# Mutating a nanobody against an Enterococcus cecorum NUDIX protein

The target was a NUDIX domain-containing protein from Enterococcus cecorum.

Target sequence: MKISEHFGVYCVCIRNNKLLCVKKHGGPYNGRYDLPGGSRKNGESLLDTLYREMSEETSYQVSQIYDSALYDSFVKINEDEFNHHIFGLYKV

Starting nanobody, numbered sequentially along the chain: QVQLVESGGGLVQTGGSLRLSCAASGRDFIIYRFGWFRQAPGKEREFVSSIGIAGDDIFYANSVKGRFTISRDNAKNTVYLQMNSLKAEDTAVYYCAAILAFLSDLGSPSQARYWGQGTQVTVSS

Co-folded model of the target and the binder:
């Protein structure tokens, strides 16, 4: 059994009862709406990742974070392989 | 982290309608995609429908397309499946499932994280 790890940072931004979503580019989910965010890069703090992903994917500039949470899950890739997806969720 | 409870199943005649509900409890309902799956006796669980976090990215299995409608109400933390023009082949236990929205980069729909207990739908001729 092979396990790989992935650490992501994602953002929940609700304004006027609407959730800010971004359209994903490339890959099998191209054109699908998801939360802003993505993988942490080496050398980044979690907040560095948050600010970078929001700047890259939206025109919204994060000013305050009022809540955060950590999640994880094991995602089956195939019979012998799992990805341990660990992520931070920031509410702005 | 999220618990799911299905309701609305029952016995209905061919051509009839049912509306299934999936009540979700727990944190952060809005970050999950939801789906409906079903399992008939002696068969594998099969995909029925799914809905994205914004209430878009809606998909249906070909066998139910045009007859079933999925929706979500983020204020009530509830997902619905409106089933119209029911057929005997729709008889199954229907399950609600929740998958984290951003796992799209990592996995297939078969990687549902949380499951409900199921609700029986029986369509008689």
């Amino acid at each position: 059994m092979k396990i790989s790890e992935h650490f992501g940072v994602y953002c929940v931004c609700i304004r006027n009862n609407k959730l800010l979503c971004v359209k994903k580019h490339g890959g099998p989910y191209n054109g699908r709406y998801d939360l802003p965010g993505g993988s942490r890069k080496n050398g980044e703090s979690l907040l560095d990742t948050l600010y970078r992903e929001m700047s890259e994917e939206t025109s919204y500039q994060v000013s305050q974070i009022y809540d955060s949470a950590l999640y994880d899950s094991f995602v089956k890739i195939n019979e012998d392989e799992f990805n341990h997806h660990i992520f931070g969720l920031y509410k702005v | 982290q999220v618990q799911l409870v299905e309701s609305g199943g029952g016995l209905v005649q061919t051509g009839g309608s049912l509306r299934l509900s999936c009540a979700a409890s727990g944190r952060d309902f809005i970050i999950y995609r939801f789906g409906w799956f079903r399992q008939a006796p002696g068969k594998e669980r099969e995909f029925v429908s799914s809905i994205g976090i914004a209430g878009d990215d809606i998909f249906y299995a070909n066998s139910v397309k045009g007859r079933f409608t999925i929706s979500r109400d983020n204020a009530k933390n509830t997902v619905y499946l409106q089933m119209n023009s029911l057929k005997a082949e729709d008889t199954a236990v229907y399950y609600c499932a929740a998958i984290l929205a951003f796992l799209s980069d990592l996995g297939s729909p078969s990687q549902a994280r949380y499951w409900g207990q199921g609700t029986q739908v029986t369509v008689s001729s």

All structures and binding changes described here were computational predictions, not experimental observations.

## D to S at position 28

Mutating D to S at position 28, in CDR1, was predicted to weaken binding greatly. The aspartate had hydrogen-bonded to target Y71 and formed a salt bridge with target K91. The mutant could not be placed reliably, but a short, uncharged serine probably could not replace those interactions. The starting design remained the current lead.

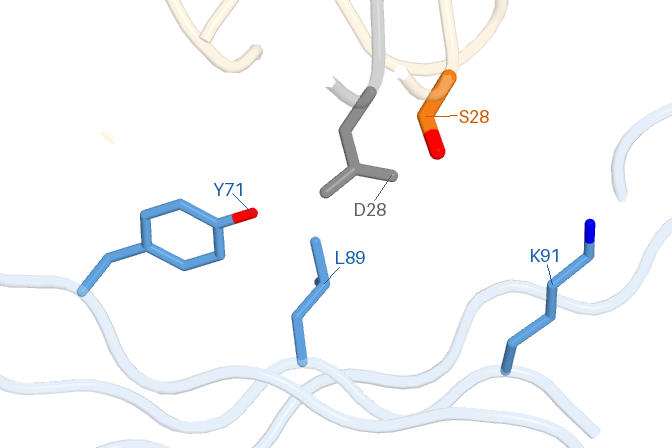
D to S at position 28, with the old side chain gray, the new one orange, and target Y71, L89 and K91 blue. These views use one predicted model apiece and draw its polar contacts as dashes; the text counts only contacts that most of the models share.

## S to W at position 104

Predicted affinity fell with S to W at position 104, in CDR3. The serine had rested against target loop residue Y29. Tryptophan may have been too bulky there, although the mutant's binding geometry was too uncertain to tell.

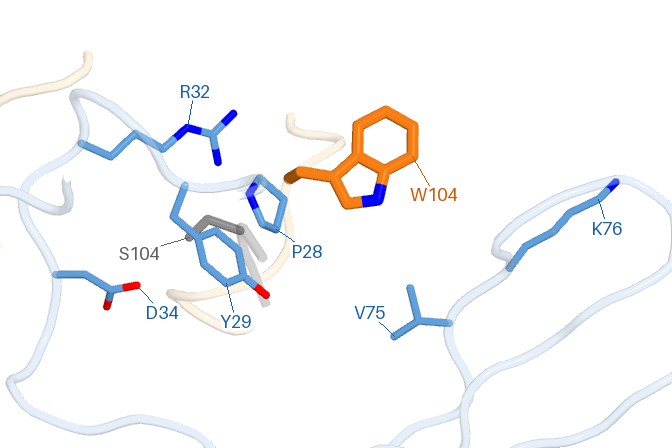
S to W at position 104, with target P28, Y29, R32, D34, V75 and K76.

## L to E at position 100

The CDR3 mutation L to E at position 100 was predicted to be beneficial, and this mutant became the current lead. Glutamate lay against target F87 as leucine had, while binder R33 lost its salt bridge to target D34. These contacts did not explain the gain.

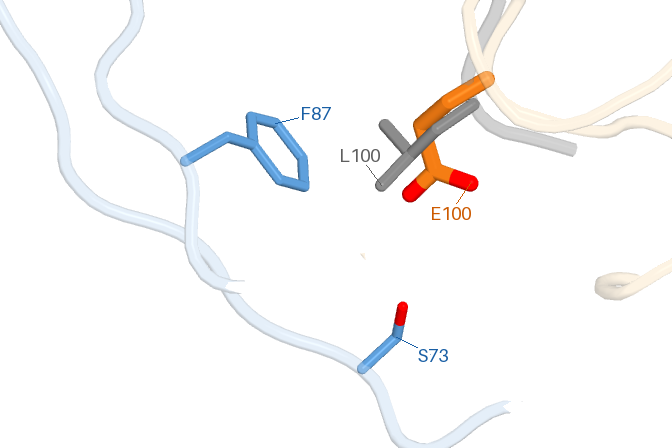
L to E at position 100, beside target S73 and F87.

## D to L at position 56

Predicted affinity rose with D to L at position 56, in CDR2. Both side chains contacted Y33 on a target strand. Leucine plausibly suited the aromatic ring better, offering a nonpolar surface without the cost of shielding a charge from water. The mutation was carried forward.

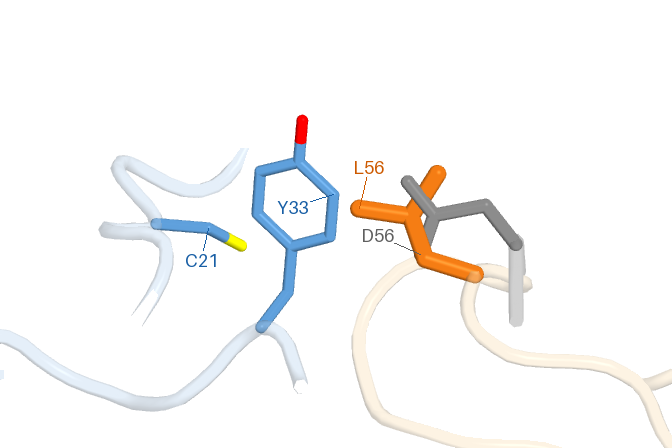
D to L at position 56, beside target C21 and Y33.

## R to D at position 27, D to W at position 57 and L to Y at position 103

Together, R to D at position 27 (CDR1), D to W at position 57 (CDR2) and L to Y at position 103 (CDR3) were predicted to be strongly deleterious. In the current lead, R27 had formed a salt bridge with target D67 and a hydrogen bond with target Y71, despite the nearby positive charge of target K91. Binder D57 had lain against target R32 and Y33, bonding to the latter's backbone, and binder L103 had met target H85.

No dependable complex emerged for the mutant. Repulsion from target D67 or crowding by the new rings could have contributed, but no single mutation could be blamed.

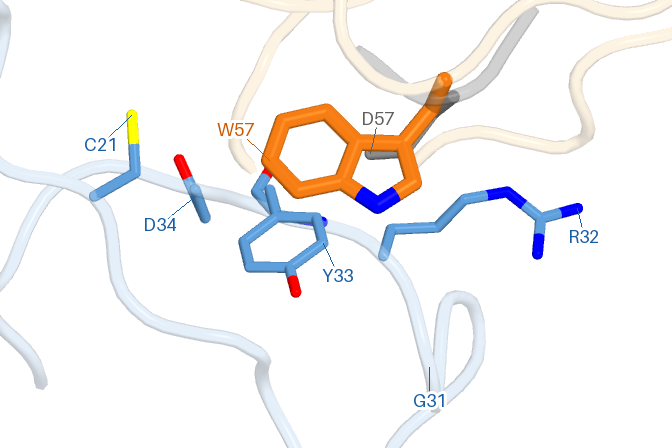
D to W at position 57, overlaid on the earlier design's pose, with target C21, G31, R32, Y33 and D34.

## I to Q at position 53, F to L at position 59 and F to K at position 102

Predicted affinity fell steeply when I to Q at position 53 and F to L at position 59, both in CDR2, were combined with F to K at position 102 in CDR3. Binder I53 had nestled among target L19, C21, Y33, D34 and L35, and binder F59 had leaned on target R32. Binder F102 had contacted target Y10, L35, H85 and F87. Putting polar groups into largely nonpolar sites was a likely cause, but the mutant's placement was uncertain and the effects were inseparable.

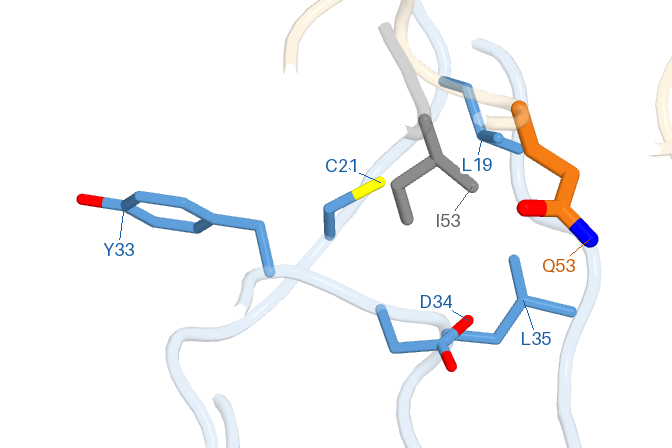
I to Q at position 53, with target L19, C21, Y33, D34 and L35.

## I to Y at position 53

Alone, I to Y at position 53 was predicted to weaken binding severely. It yielded no trustworthy arrangement of the two proteins. The site that isoleucine occupied between target L19, C21 and the Y33 to L35 stretch probably could not accommodate a large, hydroxyl-bearing ring.

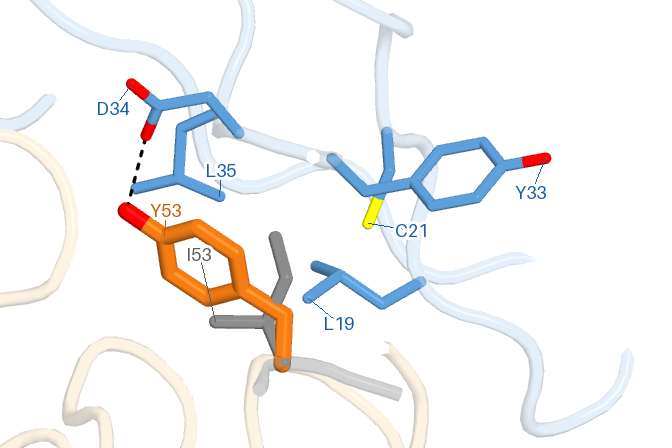
I to Y at position 53, with target L19, C21, Y33, D34 and L35.

## I to T at position 30

In CDR1, I to T at position 30 was predicted to be deleterious. Isoleucine had sat against target I14, whereas threonine only grazed target V12, I14 and L19. Although binder E100 regained contact with target F87, the smaller, more polar residue seemed a poorer match for this aliphatic patch.

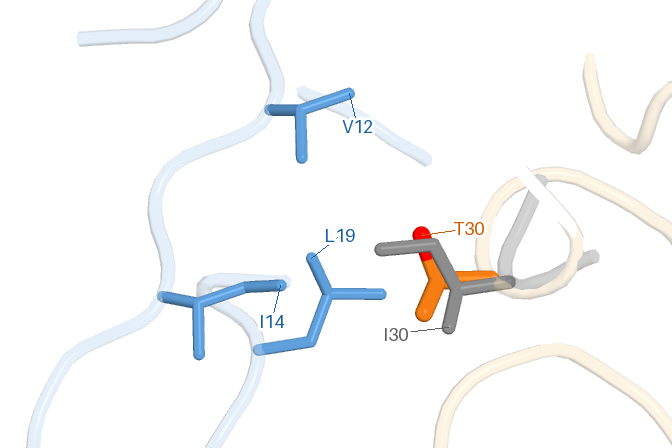
I to T at position 30, near target V12, I14 and L19.

## I to A at position 31

A large fall in predicted affinity followed I to A at position 31, also in CDR1. Isoleucine had pressed against target L35 and L89, which alanine's methyl group hardly reached. The lost hydrophobic burial probably outweighed a renewed contact between binder E100 and target F87.

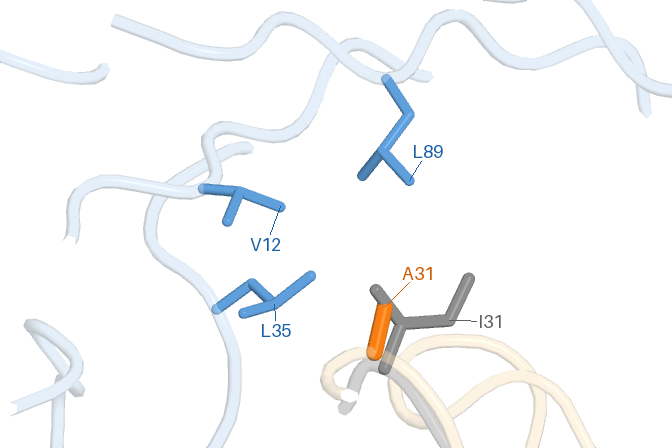
I to A at position 31, near target V12, L35 and L89.

## A to R at position 101

Changing A to R at position 101, in CDR3, was predicted to weaken binding. Alanine had only brushed target D34, while arginine formed a salt bridge with it and reached target Y10 and L35. However, binder F102 lost its own contacts with Y10 and L35, and binder I53 lost target Y33. Arginine appeared to displace useful packing, at a cost that neither the salt bridge nor new contacts elsewhere repaid.

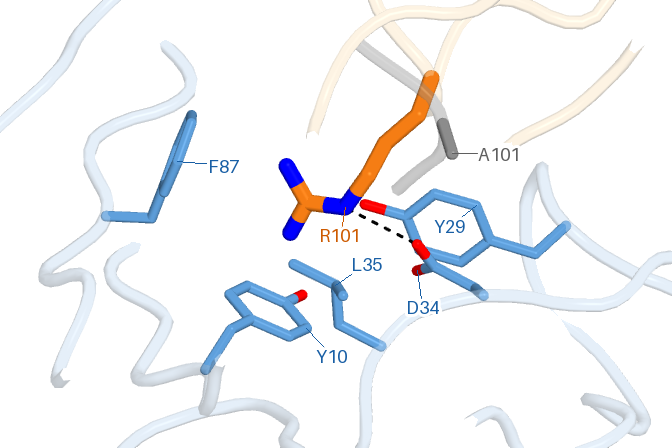
A to R at position 101, with target Y10, Y29, D34, L35 and F87.

## S to T at position 104

The conservative mutation S to T at position 104 was predicted to be deleterious. Serine made only marginal contact with target Y29 in the current lead, and threonine hydrogen-bonded to it, so the contacts did not account for the loss. Taken with the tryptophan mutant, this suggested a preference for a small residue.

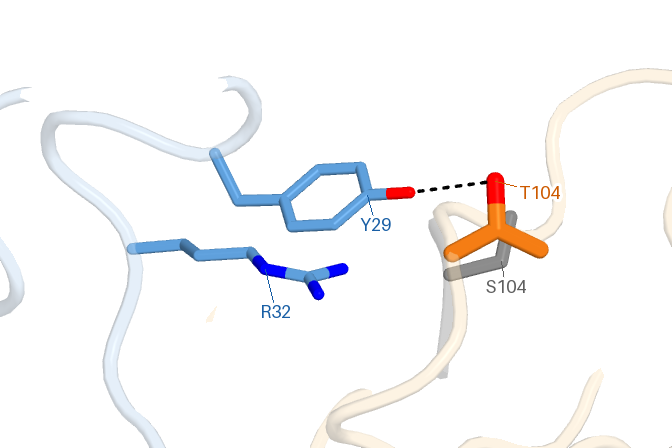
S to T at position 104, beside target Y29 and R32.

## F to P at position 102

Mutating F to P at position 102 was predicted to strengthen binding. Proline kept the contacts with target Y10, L35 and F87, but gave up target H85 and a backbone hydrogen bond to target D34. Elsewhere, binder E100 met target F87 again, and binder R113 bonded to the backbone of target D72. Proline's constrained ring may have held CDR3 in a favorable shape while keeping this position nonpolar. The mutant became the current lead, retaining L56 and E100.

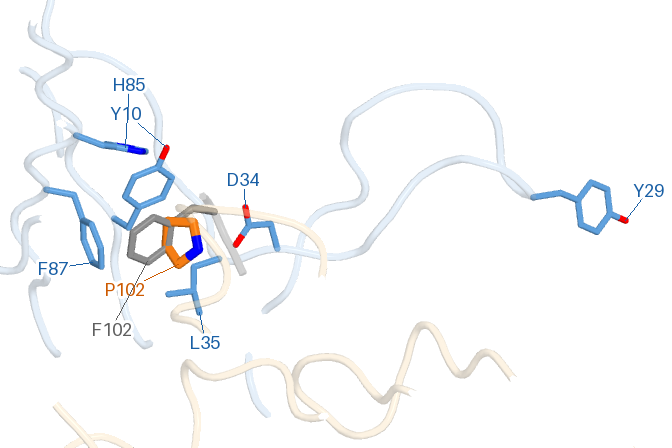
F to P at position 102, with target Y10, Y29, D34, L35, H85 and F87.

## A to G at position 54, E to L at position 100 and G to L at position 107

Predicted affinity rose when A to G at position 54, in CDR2, accompanied E to L at position 100 and G to L at position 107, in CDR3. All three were carried forward. Binder A54 had rested on target L19, whereas glycine only skimmed L19 and C21. The restored L100 kept glutamate's contacts with target Y71 and F87 and added S73. Binder L107 lightly touched target R32, where glycine had made no lasting contact.

Binder R33 also lost its close approach to target R32, possibly easing repulsion. Binder F59 reached target R32, binder S104 met target V75, and the backbone of binder P102 bonded to target H85, while binder R113 lost its bond to target D72. No single mutation could be credited, so this did not establish leucine as better than glutamate at position 100.

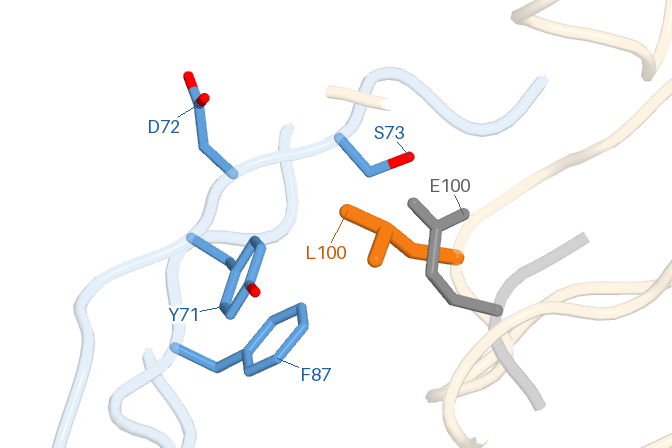
E to L at position 100, with target Y71, D72, S73 and F87.

## R to F at position 27

The CDR1 mutation R to F at position 27 was predicted to be highly deleterious. Arginine had hydrogen-bonded to target Y71, but phenylalanine found no consistent partner. Binder D28 also lost its hydrogen bond and packing with Y71, and binder L100 lost target S73. Arginine therefore seemed to help seat its neighbor against this target strand.

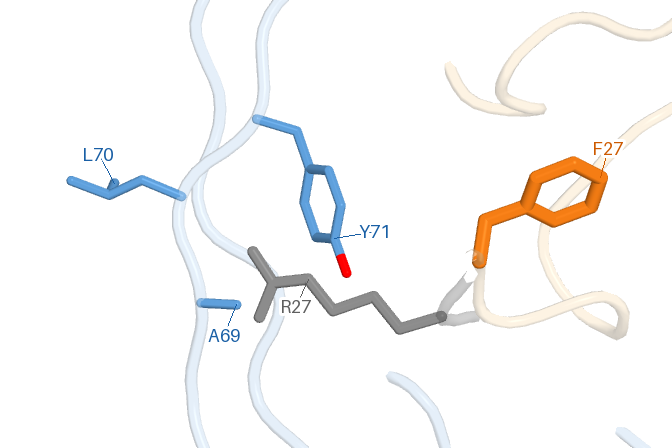
R to F at position 27, near target A69, L70 and Y71.

## I to M at position 53

With I to M at position 53, predicted affinity fell. Methionine retained target L19, D34 and L35 but lost C21 and Y33. Binder R33 no longer bonded to the backbone of target Y33, and binder R113 left target F74. Hydrophobicity alone was apparently insufficient, and a preference for isoleucine's compact, branched shape fitted all the mutants at this position.

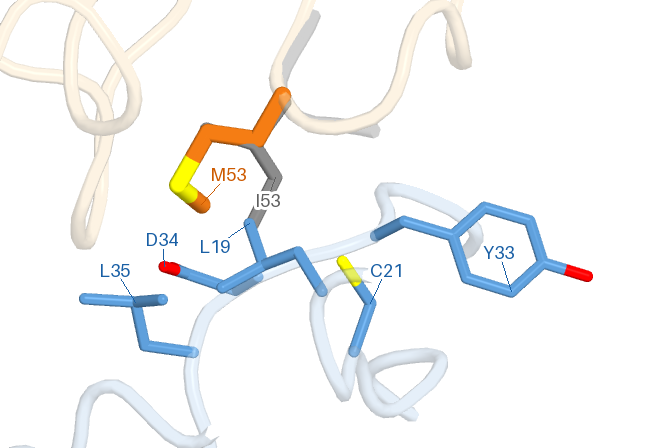
I to M at position 53, with target L19, C21, Y33, D34 and L35.

## R to K at position 27, D to N at position 105 and R to Q at position 113

Combining R to K at position 27 in CDR1 with D to N at position 105 and R to Q at position 113 in CDR3 was predicted to weaken binding sharply. Lysine scarcely reached target Y71 and lacked arginine's hydrogen bond. Asparagine stayed against target Y29 but lost aspartate's salt bridge to target R32. Glutamine traded contact with target F74 for a glancing one with S73. Binder L100, S104 and S110 also lost target S73, V75 and K76, respectively. The missing polar bonds plausibly mattered, but each mutation's share was unresolved.

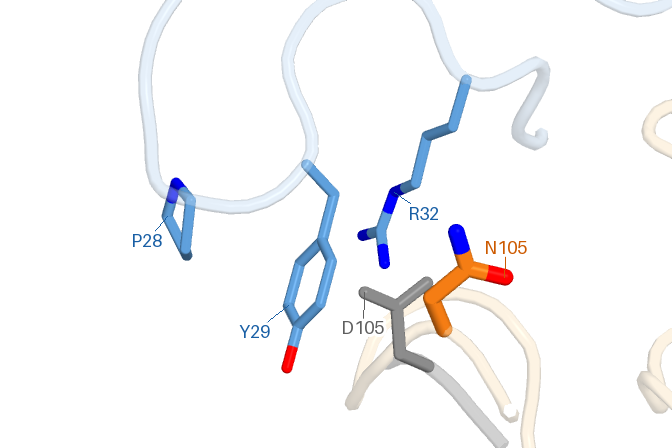
D to N at position 105, near target P28, Y29 and R32.

## The resulting design

The best design overall carried A to G at position 54, D to L at position 56, F to P at position 102 and G to L at position 107, with position 100 back at its original leucine. Its predicted affinity was far above that of the start, and its interface was modelled with confidence.

Final sequence: QVQLVESGGGLVQTGGSLRLSCAASGRDFIIYRFGWFRQAPGKEREFVSSIGIGGLDIFYANSVKGRFTISRDNAKNTVYLQMNSLKAEDTAVYYCAAILAPLSDLLSPSQARYWGQGTQVTVSS

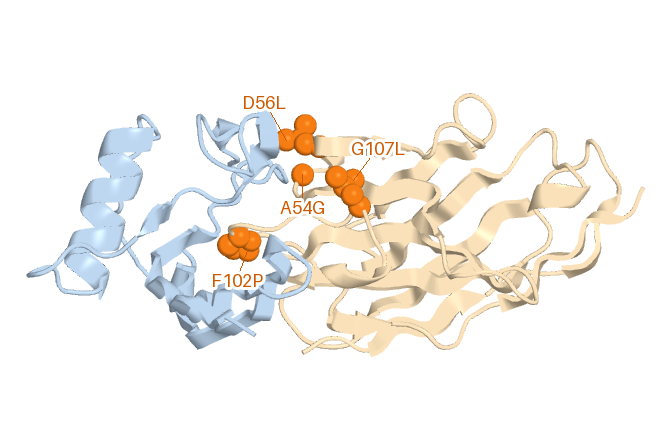
The whole final complex, with the target pale blue, the binder pale orange and side chains that differ from the start as orange spheres.

## What the predictions favored

In CDR1, the predictions favored polar anchors beside hydrophobic ones. Binder R27 and D28 hydrogen-bonded to target Y71, and D28 paired with target K91. Binder I30 and especially I31 supplied aliphatic bulk against target I14, L19, L35 and L89.

In CDR2, they favored branched I53 between target L19, C21 and L35, and nonpolar L56 against target Y33. In CDR3, they favored P102 against target Y10 and F87, with small residues at binder positions 101 and 104. Position 100 accepted leucine or glutamate. Binder D57 and D105 engaged target R32 and looked worth keeping, although neither was mutated alone.

The predictions argued against removing the CDR1 polar anchors, shrinking the isoleucines at positions 30 and 31, reshaping position 53 or enlarging positions 101 and 104, even when the larger residue offered a new hydrogen bond or salt bridge.